# Design review: a minibinder for choline-phosphate cytidylyltransferase

This site on a plant choline-phosphate cytidylyltransferase poses a mixed chemical problem. Aromatic and aliphatic side chains lie among histidines, lysines and glutamates, spread over helices and loops. A binder has to cover the greasy parts while leaving the polar groups with partners or access to water. All structures and outcomes here came from a prediction model rather than measurement, and real binding may differ.

Target sequence: MTTEVREQAQQDPPTDRPVRVYADGIYDLFHYGHARSLEQAKKLFPNTYLLVGCCNDELTHQFKGKTVMTDKERYESLRHCKWVDEVIPDAPWVVTAEFLDKHQIDYVAHDALPYADASGASNDVYDFVSALLISFYRS

Starting binder: QDFEDFLEGMYLDEEAIEWVYNRLKRGIEKAKTDPEKREALKEDLPDVEETIRLYEEYKEAKRQ

Backbone model:
């Protein structure tokens, strides 16, 4: 599987350390589809460290709706997934540069944008997902 | 065989698979009597059901 990097994610990935890739979501009732999506993120680079953020119940209920499982159950489900190297509980609804810097995230993988035109209008979402990458700034 | 490799390749170990399986089963049961949970489950139900089926096949294969 290969992923093309868009201009904003044009920075070359590090070659002397694991590439830190971040994915986020709700992960309610963790199933094989979630695991496959995370597998794709984990395999973006030969040596990937996959961080997965999971939003807490308060944010999820406010911005999306009720879940079947509690946030603690959703966090624990992710910890059982082989592809996930680190779970970030209480993940922010909107990813900021400050958050990316704090966790030293090199790339963000998105299959479905939280607020973007998720309808896939004119394939913009697909193009973004195909890149799965957002360039980051490291000092 | 194939589904055994699939499940073992995605989860840390058999205890992790069983934990997830039990939670999925509980989630479906809760959704039967709670309209809000039923709505929350709606998009994921096919994948949840498939995951449960794969686990049950895995567990049956291991007994033999």
């Amino acid at each position: 599987m290969t992923t093309e990097v868009r201009e904003q994610a044009q920075q070359d990935p590090p070659t002397d350390r694991p590439v830190r890739v971040y994915a986020d979501g709700i992960y309610d009732l963790f199933h094989y589809g979630h695991a496959r999506s995370l597998e794709q993120a984990k395999k973006l680079f030969p040596n990937t460290y996959l961080l997965v953020g999971c939003c807490n119940d308060e944010l999820t209920h406010q911005f999306k709706g009720k879940t079947v499982m509690t946030d603690k159950e959703r966090y624990e489900s992710l910890r059982h997934c082989k592809w996930v190297d680190e779970v970030i509980p209480d993940a922010p609804w909107v990813v900021t540069a400050e958050f990316l810097d704090k966790h030293q995230i090199d790339y963000v993988a998105h299959d479905a944008l939280p607020y973007a035109d998720a309808s896939g209008a004119s394939n913009d979402v697909y193009d973004f997902v195909s890149a799965l990458l957002i360039s980051f700034y490291r000092s | 065989q194939d589904f055994e490799d699939f499940l073992e390749g995605m989860y840390l170990d058999e205890e992790a698979i069983e934990w997830v399986y039990n939670r999925l089963k509980r989630g479906i049961e809760k959704a039967k009597t709670d309209p809000e949970k039923r709505e929350a489950l709606k998009e994921d139900l096919p994948d949840v059901e498939e995951t449960i089926r794969l686990y049950e096949e895995y567990k049956e294969a291991k007994r033999q």

The 64-residue binder had three helices, with positions 11 and 12 in the loop joining the first two. Each candidate carried mutations made to the working design, the best so far, and was compared with it.

## Contacts with His80, His31 and the Lys66–Val68 loop

The first candidate changed binder alanines 16 and 40 to valine. Ala16 had rested on target His80, and Ala40 on target Thr67. It underperformed badly in silico and was dropped. Val16 still met His80, but Val40 only grazed target Lys66, and binder Leu12 lost its backbone hydrogen bond to His80. Branched side chains may have crowded a close fit, though neither mutation was tested alone.

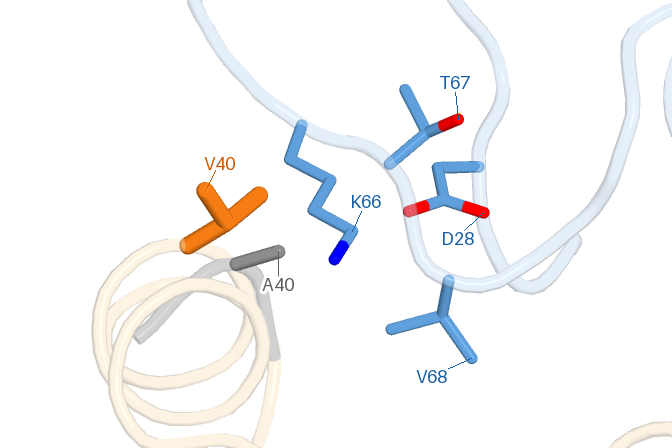
Alanine 40 to valine beside target Lys66, Thr67 and Val68, with the old side chain gray, the new one orange and target residues blue. In every panel, a dashed line is a polar contact in that particular model; the discussion ignores those that don't recur across predictions.

Next came glycine 9 to lysine with aspartate 47 to proline. Gly9 had brushed target Lys82 and Trp83, while Asp47 lay against target His31. The prediction came out level, so the working design stayed. Both replacements kept the same contacts, suggesting that His31 did not need an acid at binder position 47.

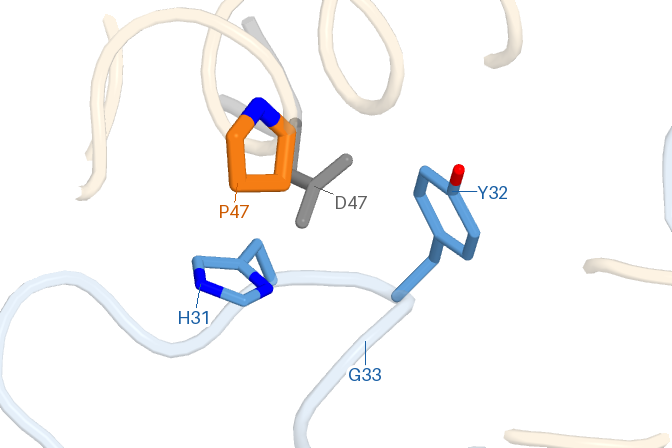
Aspartate 47 to proline, with target His31, Tyr32 and Gly33.

Aspartate 34 to threonine was paired with lysine 37 to arginine. Asp34 had no stable contact, whereas Lys37 touched target Val68 and hydrogen-bonded to its backbone. This candidate came out behind in the prediction. Thr34 stayed clear of the target, and Arg37 kept the packing, but the hydrogen bond passed to binder Lys30 and binder Ala40 left target Thr67. The larger guanidinium group may have unsettled this patch, although the threonine could have contributed.

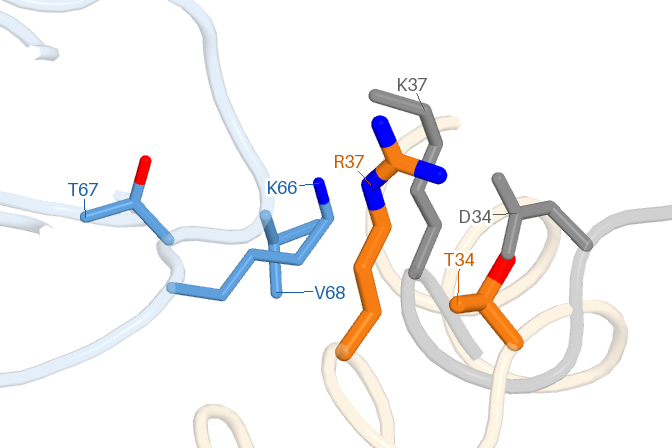
Lysine 37 to arginine and aspartate 34 to threonine, with target Lys66, Thr67 and Val68.

## Around Leu29, Phe30 and their neighbors

In the binder's first loop, tyrosine 11 was changed to aspartate and leucine 12 to methionine. Tyr11 had covered target Phe30, and Leu12 had met target His80 through packing and a backbone hydrogen bond. The candidate outperformed the starting binder in silico and became the working design. Asp11 now lay along target Lys82 and Trp83, hydrogen-bonding to the backbone of each, while Met12 reached target Phe30, His80 and Cys81. Flexible methionine seemed to take over the covering of Phe30 as the loop settled differently, but the gain belonged to the pair.

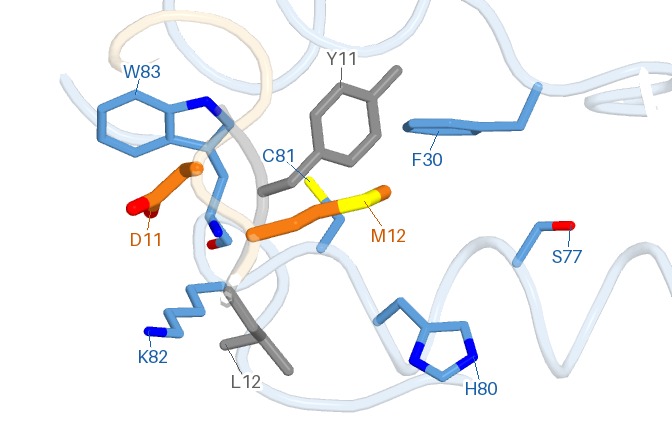
Tyrosine 11 to aspartate and leucine 12 to methionine near target Phe30, His80, Cys81, Lys82 and Trp83, with the old binder laid onto the new pose.

Leucine 24 to isoleucine altered a binder residue that sat against target Leu29. It came out far behind in the prediction. Ile24 scarcely reached Leu29 or target Phe30, and binder Leu41 also lost Leu29. The two isomers are similarly greasy, so shape was the likely cause: isoleucine branches nearer the backbone and fills space differently.

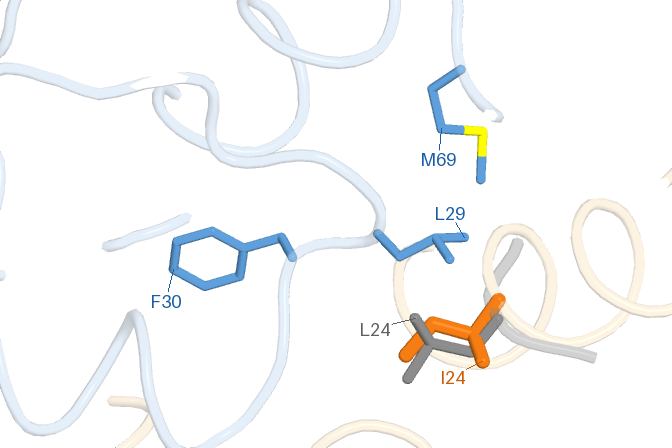
Leucine 24 to isoleucine, with target Leu29, Phe30 and Met69.

Aspartate 47 to asparagine removed a charge from the binder residue lying on target His31. The candidate held even in silico and was not kept. Asn47 made the same contact, which suggested that the charge added little.

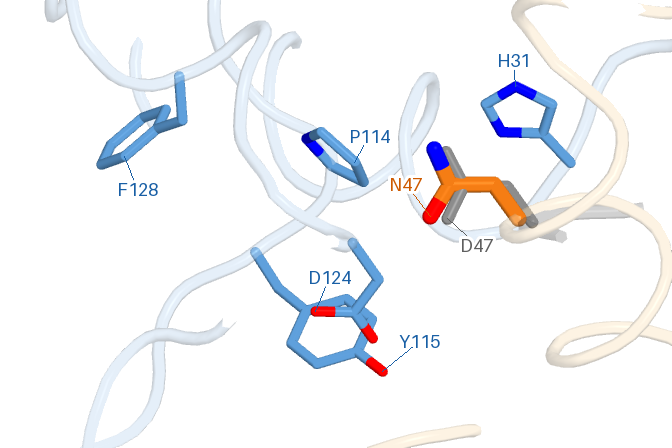
Aspartate 47 to asparagine, with target His31, Tyr115 and Phe128.

Another candidate combined alanine 16 to glutamate with arginine 53 to isoleucine. Ala16 had touched target His80, while Arg53 had no lasting partner on the target. The pair underperformed in silico. Glu16 only skimmed His80 and target Lys82, Ile53 made no steady contact, and binder Met10 lost target Phe30. New salt bridges elsewhere did not compensate. A long, charged side chain may have fitted poorly against His80, but an effect of Ile53 on the binder itself remained possible.

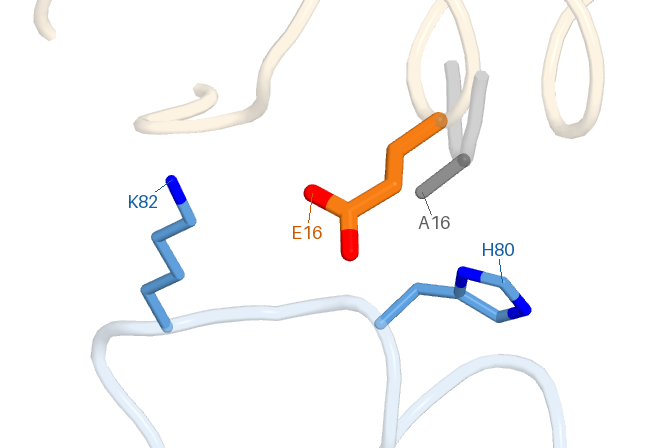
Alanine 16 to glutamate, with target His80 and Lys82.

Valine 20 to isoleucine lengthened a helix 2 residue that by then only just reached target Phe30. This candidate came out ahead in the prediction and was carried forward. Ile20 settled against both Phe30 and target Ser77. Its extra carbon probably filled a small gap beside the aromatic ring.

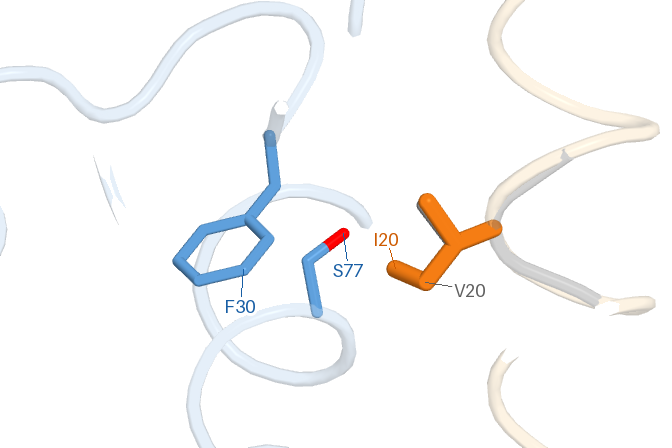
Valine 20 to isoleucine, with target Phe30 and Ser77.

Isoleucine 20 to lysine then replaced that contact with target Phe30 and Ser77. It underperformed by a wide margin in silico, and isoleucine stayed. Lys20 turned to target His80 and hydrogen-bonded to its backbone, while binder Asp11 lost its backbone bond to target Lys82. The charged tip presumably sought a polar partner, abandoning the nonpolar surface.

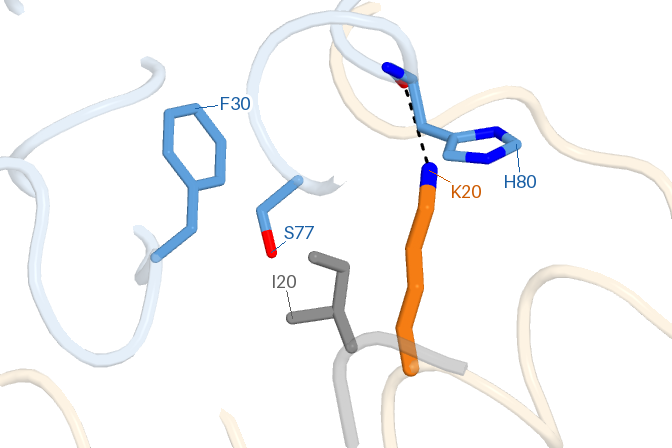
Isoleucine 20 to lysine, with target Phe30, Ser77 and His80.

## Beside Lys66 and Glu73

Lysine 37 to arginine returned on its own, at a position that rested on target Val68. The prediction put it behind the working design. Arg37 kept Val68 but also pressed against target Lys66, bringing positive charges together. Repulsion may have contributed here, though that contact had not appeared in the earlier arginine candidate. Poor accommodation of the bulkier group would fit both results.

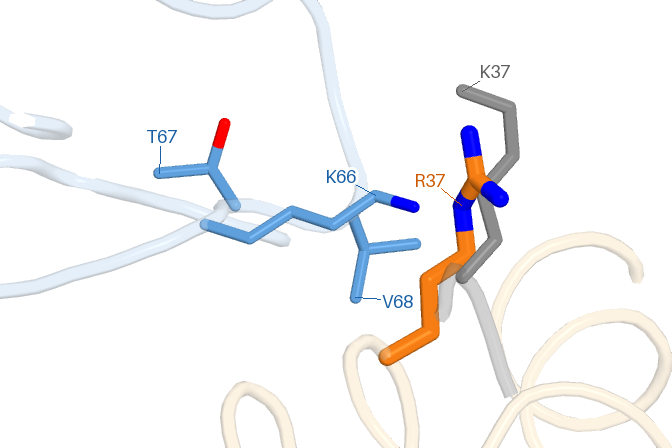
Lysine 37 to arginine, with target Lys66, Thr67 and Val68.

The opposite exchange, arginine 23 to lysine, involved a binder residue that lay on target Met69 and formed a salt bridge with target Glu73. The two designs were about level in silico, and arginine was retained. Lys23 preserved both interactions, so either long, positive side chain seemed adequate.

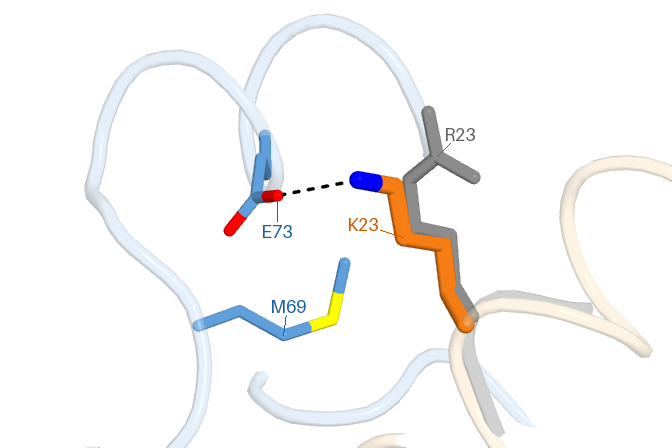
Arginine 23 to lysine, with target Met69 and Glu73.

## The Lys82–Trp83 edge and the contacts of helix 3

Phenylalanine 6 to tyrosine came with aspartate 11 to threonine. Phe6 had leaned on target Tyr32, and Asp11 had been hydrogen-bonded along target Lys82 and Trp83. This candidate came out far behind in the prediction. Tyr6 kept Tyr32 and added target Ala35, but Thr11 moved to target His80, giving up its backbone bonds, and binder Met12 lost target Phe30. Displacement of the loop was a plausible cause, whichever mutation drove it.

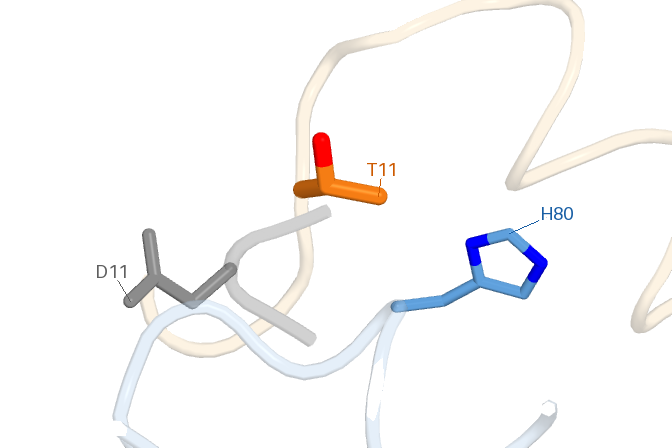
Aspartate 11 to threonine near target His80, with the old binder laid onto the new pose.

Aspartate 11 to phenylalanine was tried with aspartate 47 to alanine, replacing the residues on target Lys82 and Trp83 and on target His31, respectively. The candidate matched the working design in silico and was set aside. Ala47 kept His31. Phe11 covered target Phe30, and binder Met10 took over the backbone bond to Lys82, as in the starting binder. The loop apparently had an alternative arrangement that served about as well.

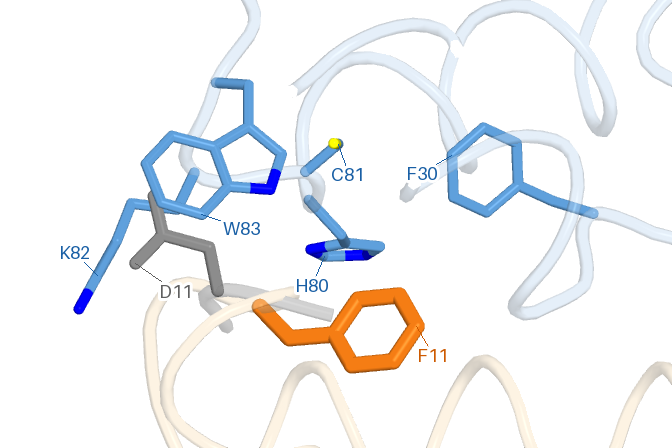
Aspartate 11 to phenylalanine, with target Phe30, His80, Lys82 and Trp83.

Alanine 40 to glutamine enlarged the helix 3 residue facing target Thr67. It underperformed in silico. Gln40 reached toward target Lys64 and no longer sat on Thr67. Together with the earlier valine candidate, this suggested room for little more than a methyl group.

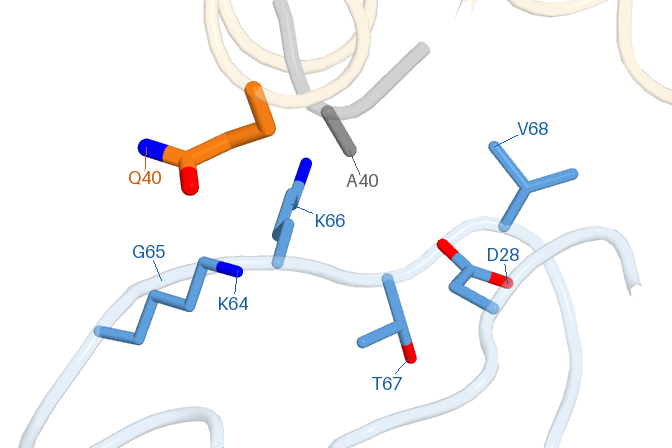
Alanine 40 to glutamine, with target Lys64, Lys66 and Thr67.

Aspartate 11 to proline was combined with threonine 51 to valine. Asp11 had held target Lys82 and Trp83, while Thr51 touched target His31 and Tyr32 and hydrogen-bonded to the Tyr32 backbone. In the prediction the candidate came out far behind. Pro11 kept the backbone bond to Lys82, but binder Gly9 lost its bond to Trp83. Val51, lacking a hydroxyl, retained only the packing on Tyr32. The missing hydroxyl, a stiffer loop or both could have been responsible.

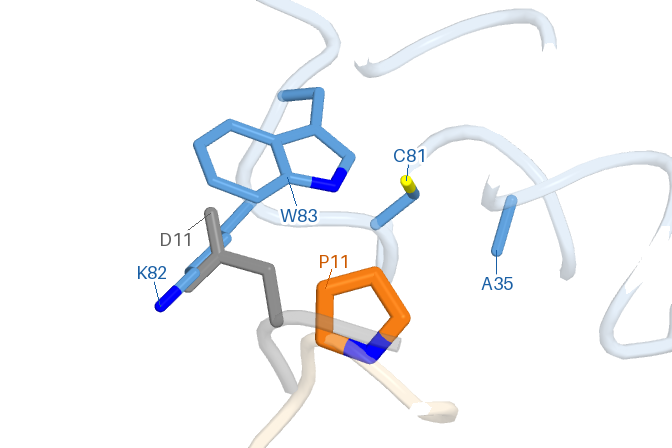
Aspartate 11 to proline, with target Ala35, Cys81, Lys82 and Trp83.

A further candidate changed both aspartate 11 and isoleucine 20 to leucine. These had contacted target Lys82 and Trp83, and target Phe30 and Ser77, respectively. It underperformed heavily in silico. Leu11 found no stable contact, and Leu20 kept Phe30 but not Ser77. Losing the loop's hold probably mattered, though its cost could not be separated from the change of shape at position 20.

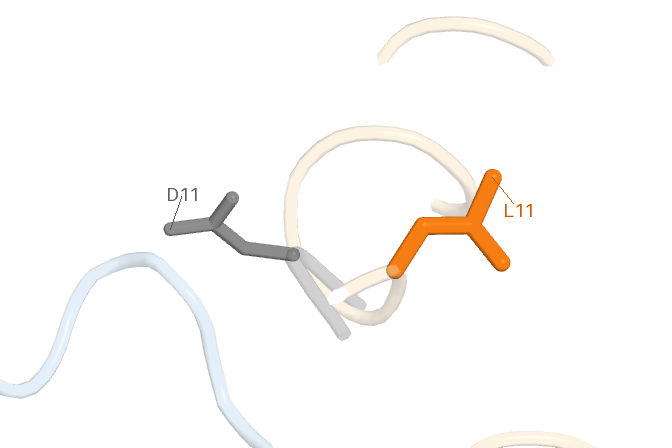
Aspartate 11 to leucine, with the old binder laid onto the new pose and no target residue close enough to draw.

Alanine 40 to aspartate and threonine 51 to lysine put charges where the binder had met target Thr67, and target His31 and Tyr32. The candidate came out far behind in the prediction. No reliable pose emerged, so new contacts could not be read. Larger, charged groups may have been hard to fit at either spot.

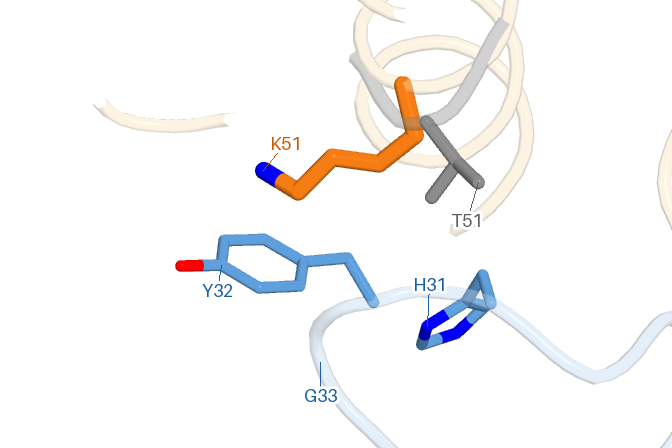
Threonine 51 to lysine near target His31, Tyr32 and Gly33, with the variant laid onto the earlier design's pose.

Aspartate 11 to lysine was paired with proline 46 to alanine. Asp11 had bonded to the backbones of target Lys82 and Trp83, while Pro46, in helix 3, had no steady contact. This candidate outperformed the working design in silico and replaced it. Lys11 kept the packing and the backbone bond to Lys82, though not the bond to Trp83, and Ala46 stayed off the target. The contacts did not explain the gain. Alanine may have steadied the helix, since proline lacks a backbone amide hydrogen, but neither mutation was isolated.

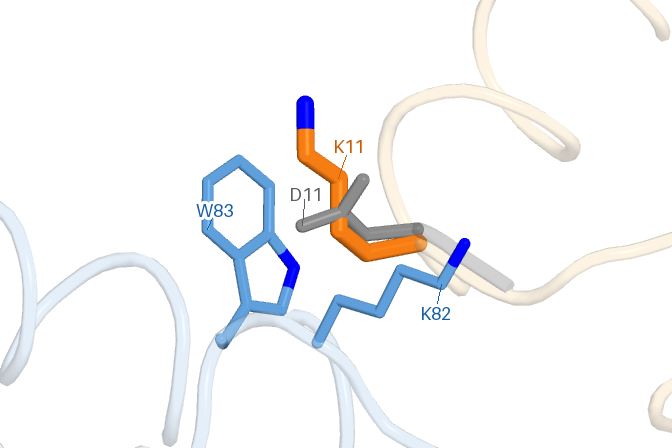
Aspartate 11 to lysine, with target Lys82 and Trp83.

Aspartate 5 to glutamate was tried with aspartate 47 to proline. Asp5 had grazed target Tyr32, and Asp47 lay on target His31. The prediction came out about even, and the candidate was not adopted. Glu5 hydrogen-bonded to Tyr32 through its backbone and Pro47 added target Phe128, while binder Glu36 lost its salt bridge with target Lys66. These shifts may have offset one another.

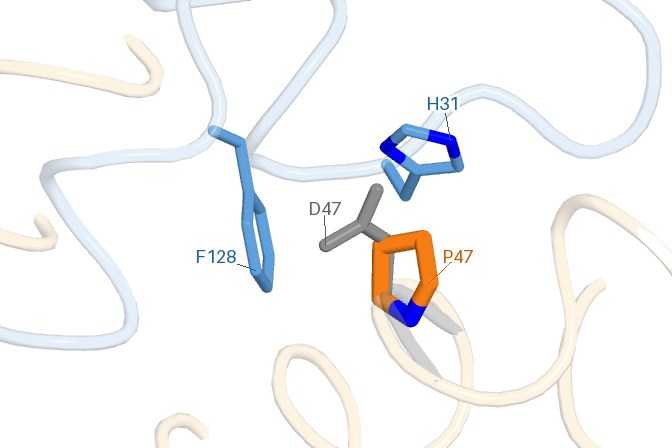
Aspartate 47 to proline near target His31 and Phe128, with the old binder laid onto the new pose.

## The interface as a whole

The best design carried tyrosine 11 to lysine, leucine 12 to methionine, valine 20 to isoleucine and proline 46 to alanine. It far outperformed the starting binder in silico, with a confidently predicted interface.

Final binder: QDFEDFLEGMKMDEEAIEWIYNRLKRGIEKAKTDPEKREALKEDLADVEETIRLYEEYKEAKRQ

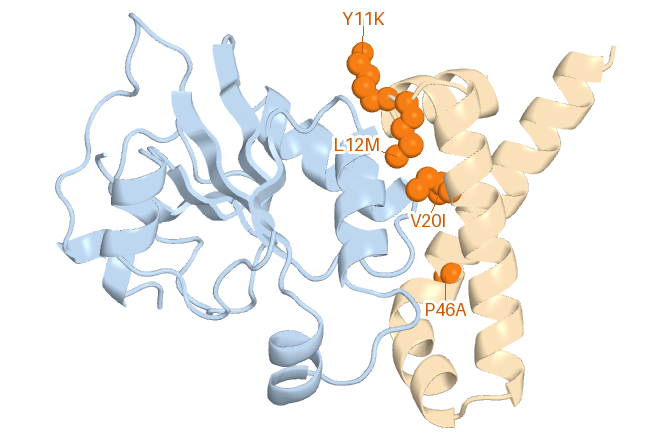
The final complex, with the target pale blue, the binder pale orange and side chains that differ from the start as orange spheres.

The predictions favored well-fitted nonpolar side chains over target Leu29 and Phe30: leucine at binder position 24 and isoleucine at 20, alongside Met10 and Met12. They favored alanine at 40, facing target Thr67, and less certainly at 16, facing target His80. Binder Phe6 on target Tyr32 and binder Trp19 on the helix bearing His80 supplied aromatic packing, though neither was probed alone.

Among polar contacts, the modelled interface favored a loop backbone able to pair with target Lys82, lysine at binder position 37, and either arginine or lysine at 23 opposite target Glu73. Threonine at 51, bonded to the Tyr32 backbone, looked worth keeping, although it was only replaced in pairs. Position 47 was permissive. The predictions argued against lysine at 20, isoleucine at 24, arginine at 37, added bulk at 40 and loop changes that gave up the backbone pairing with Lys82.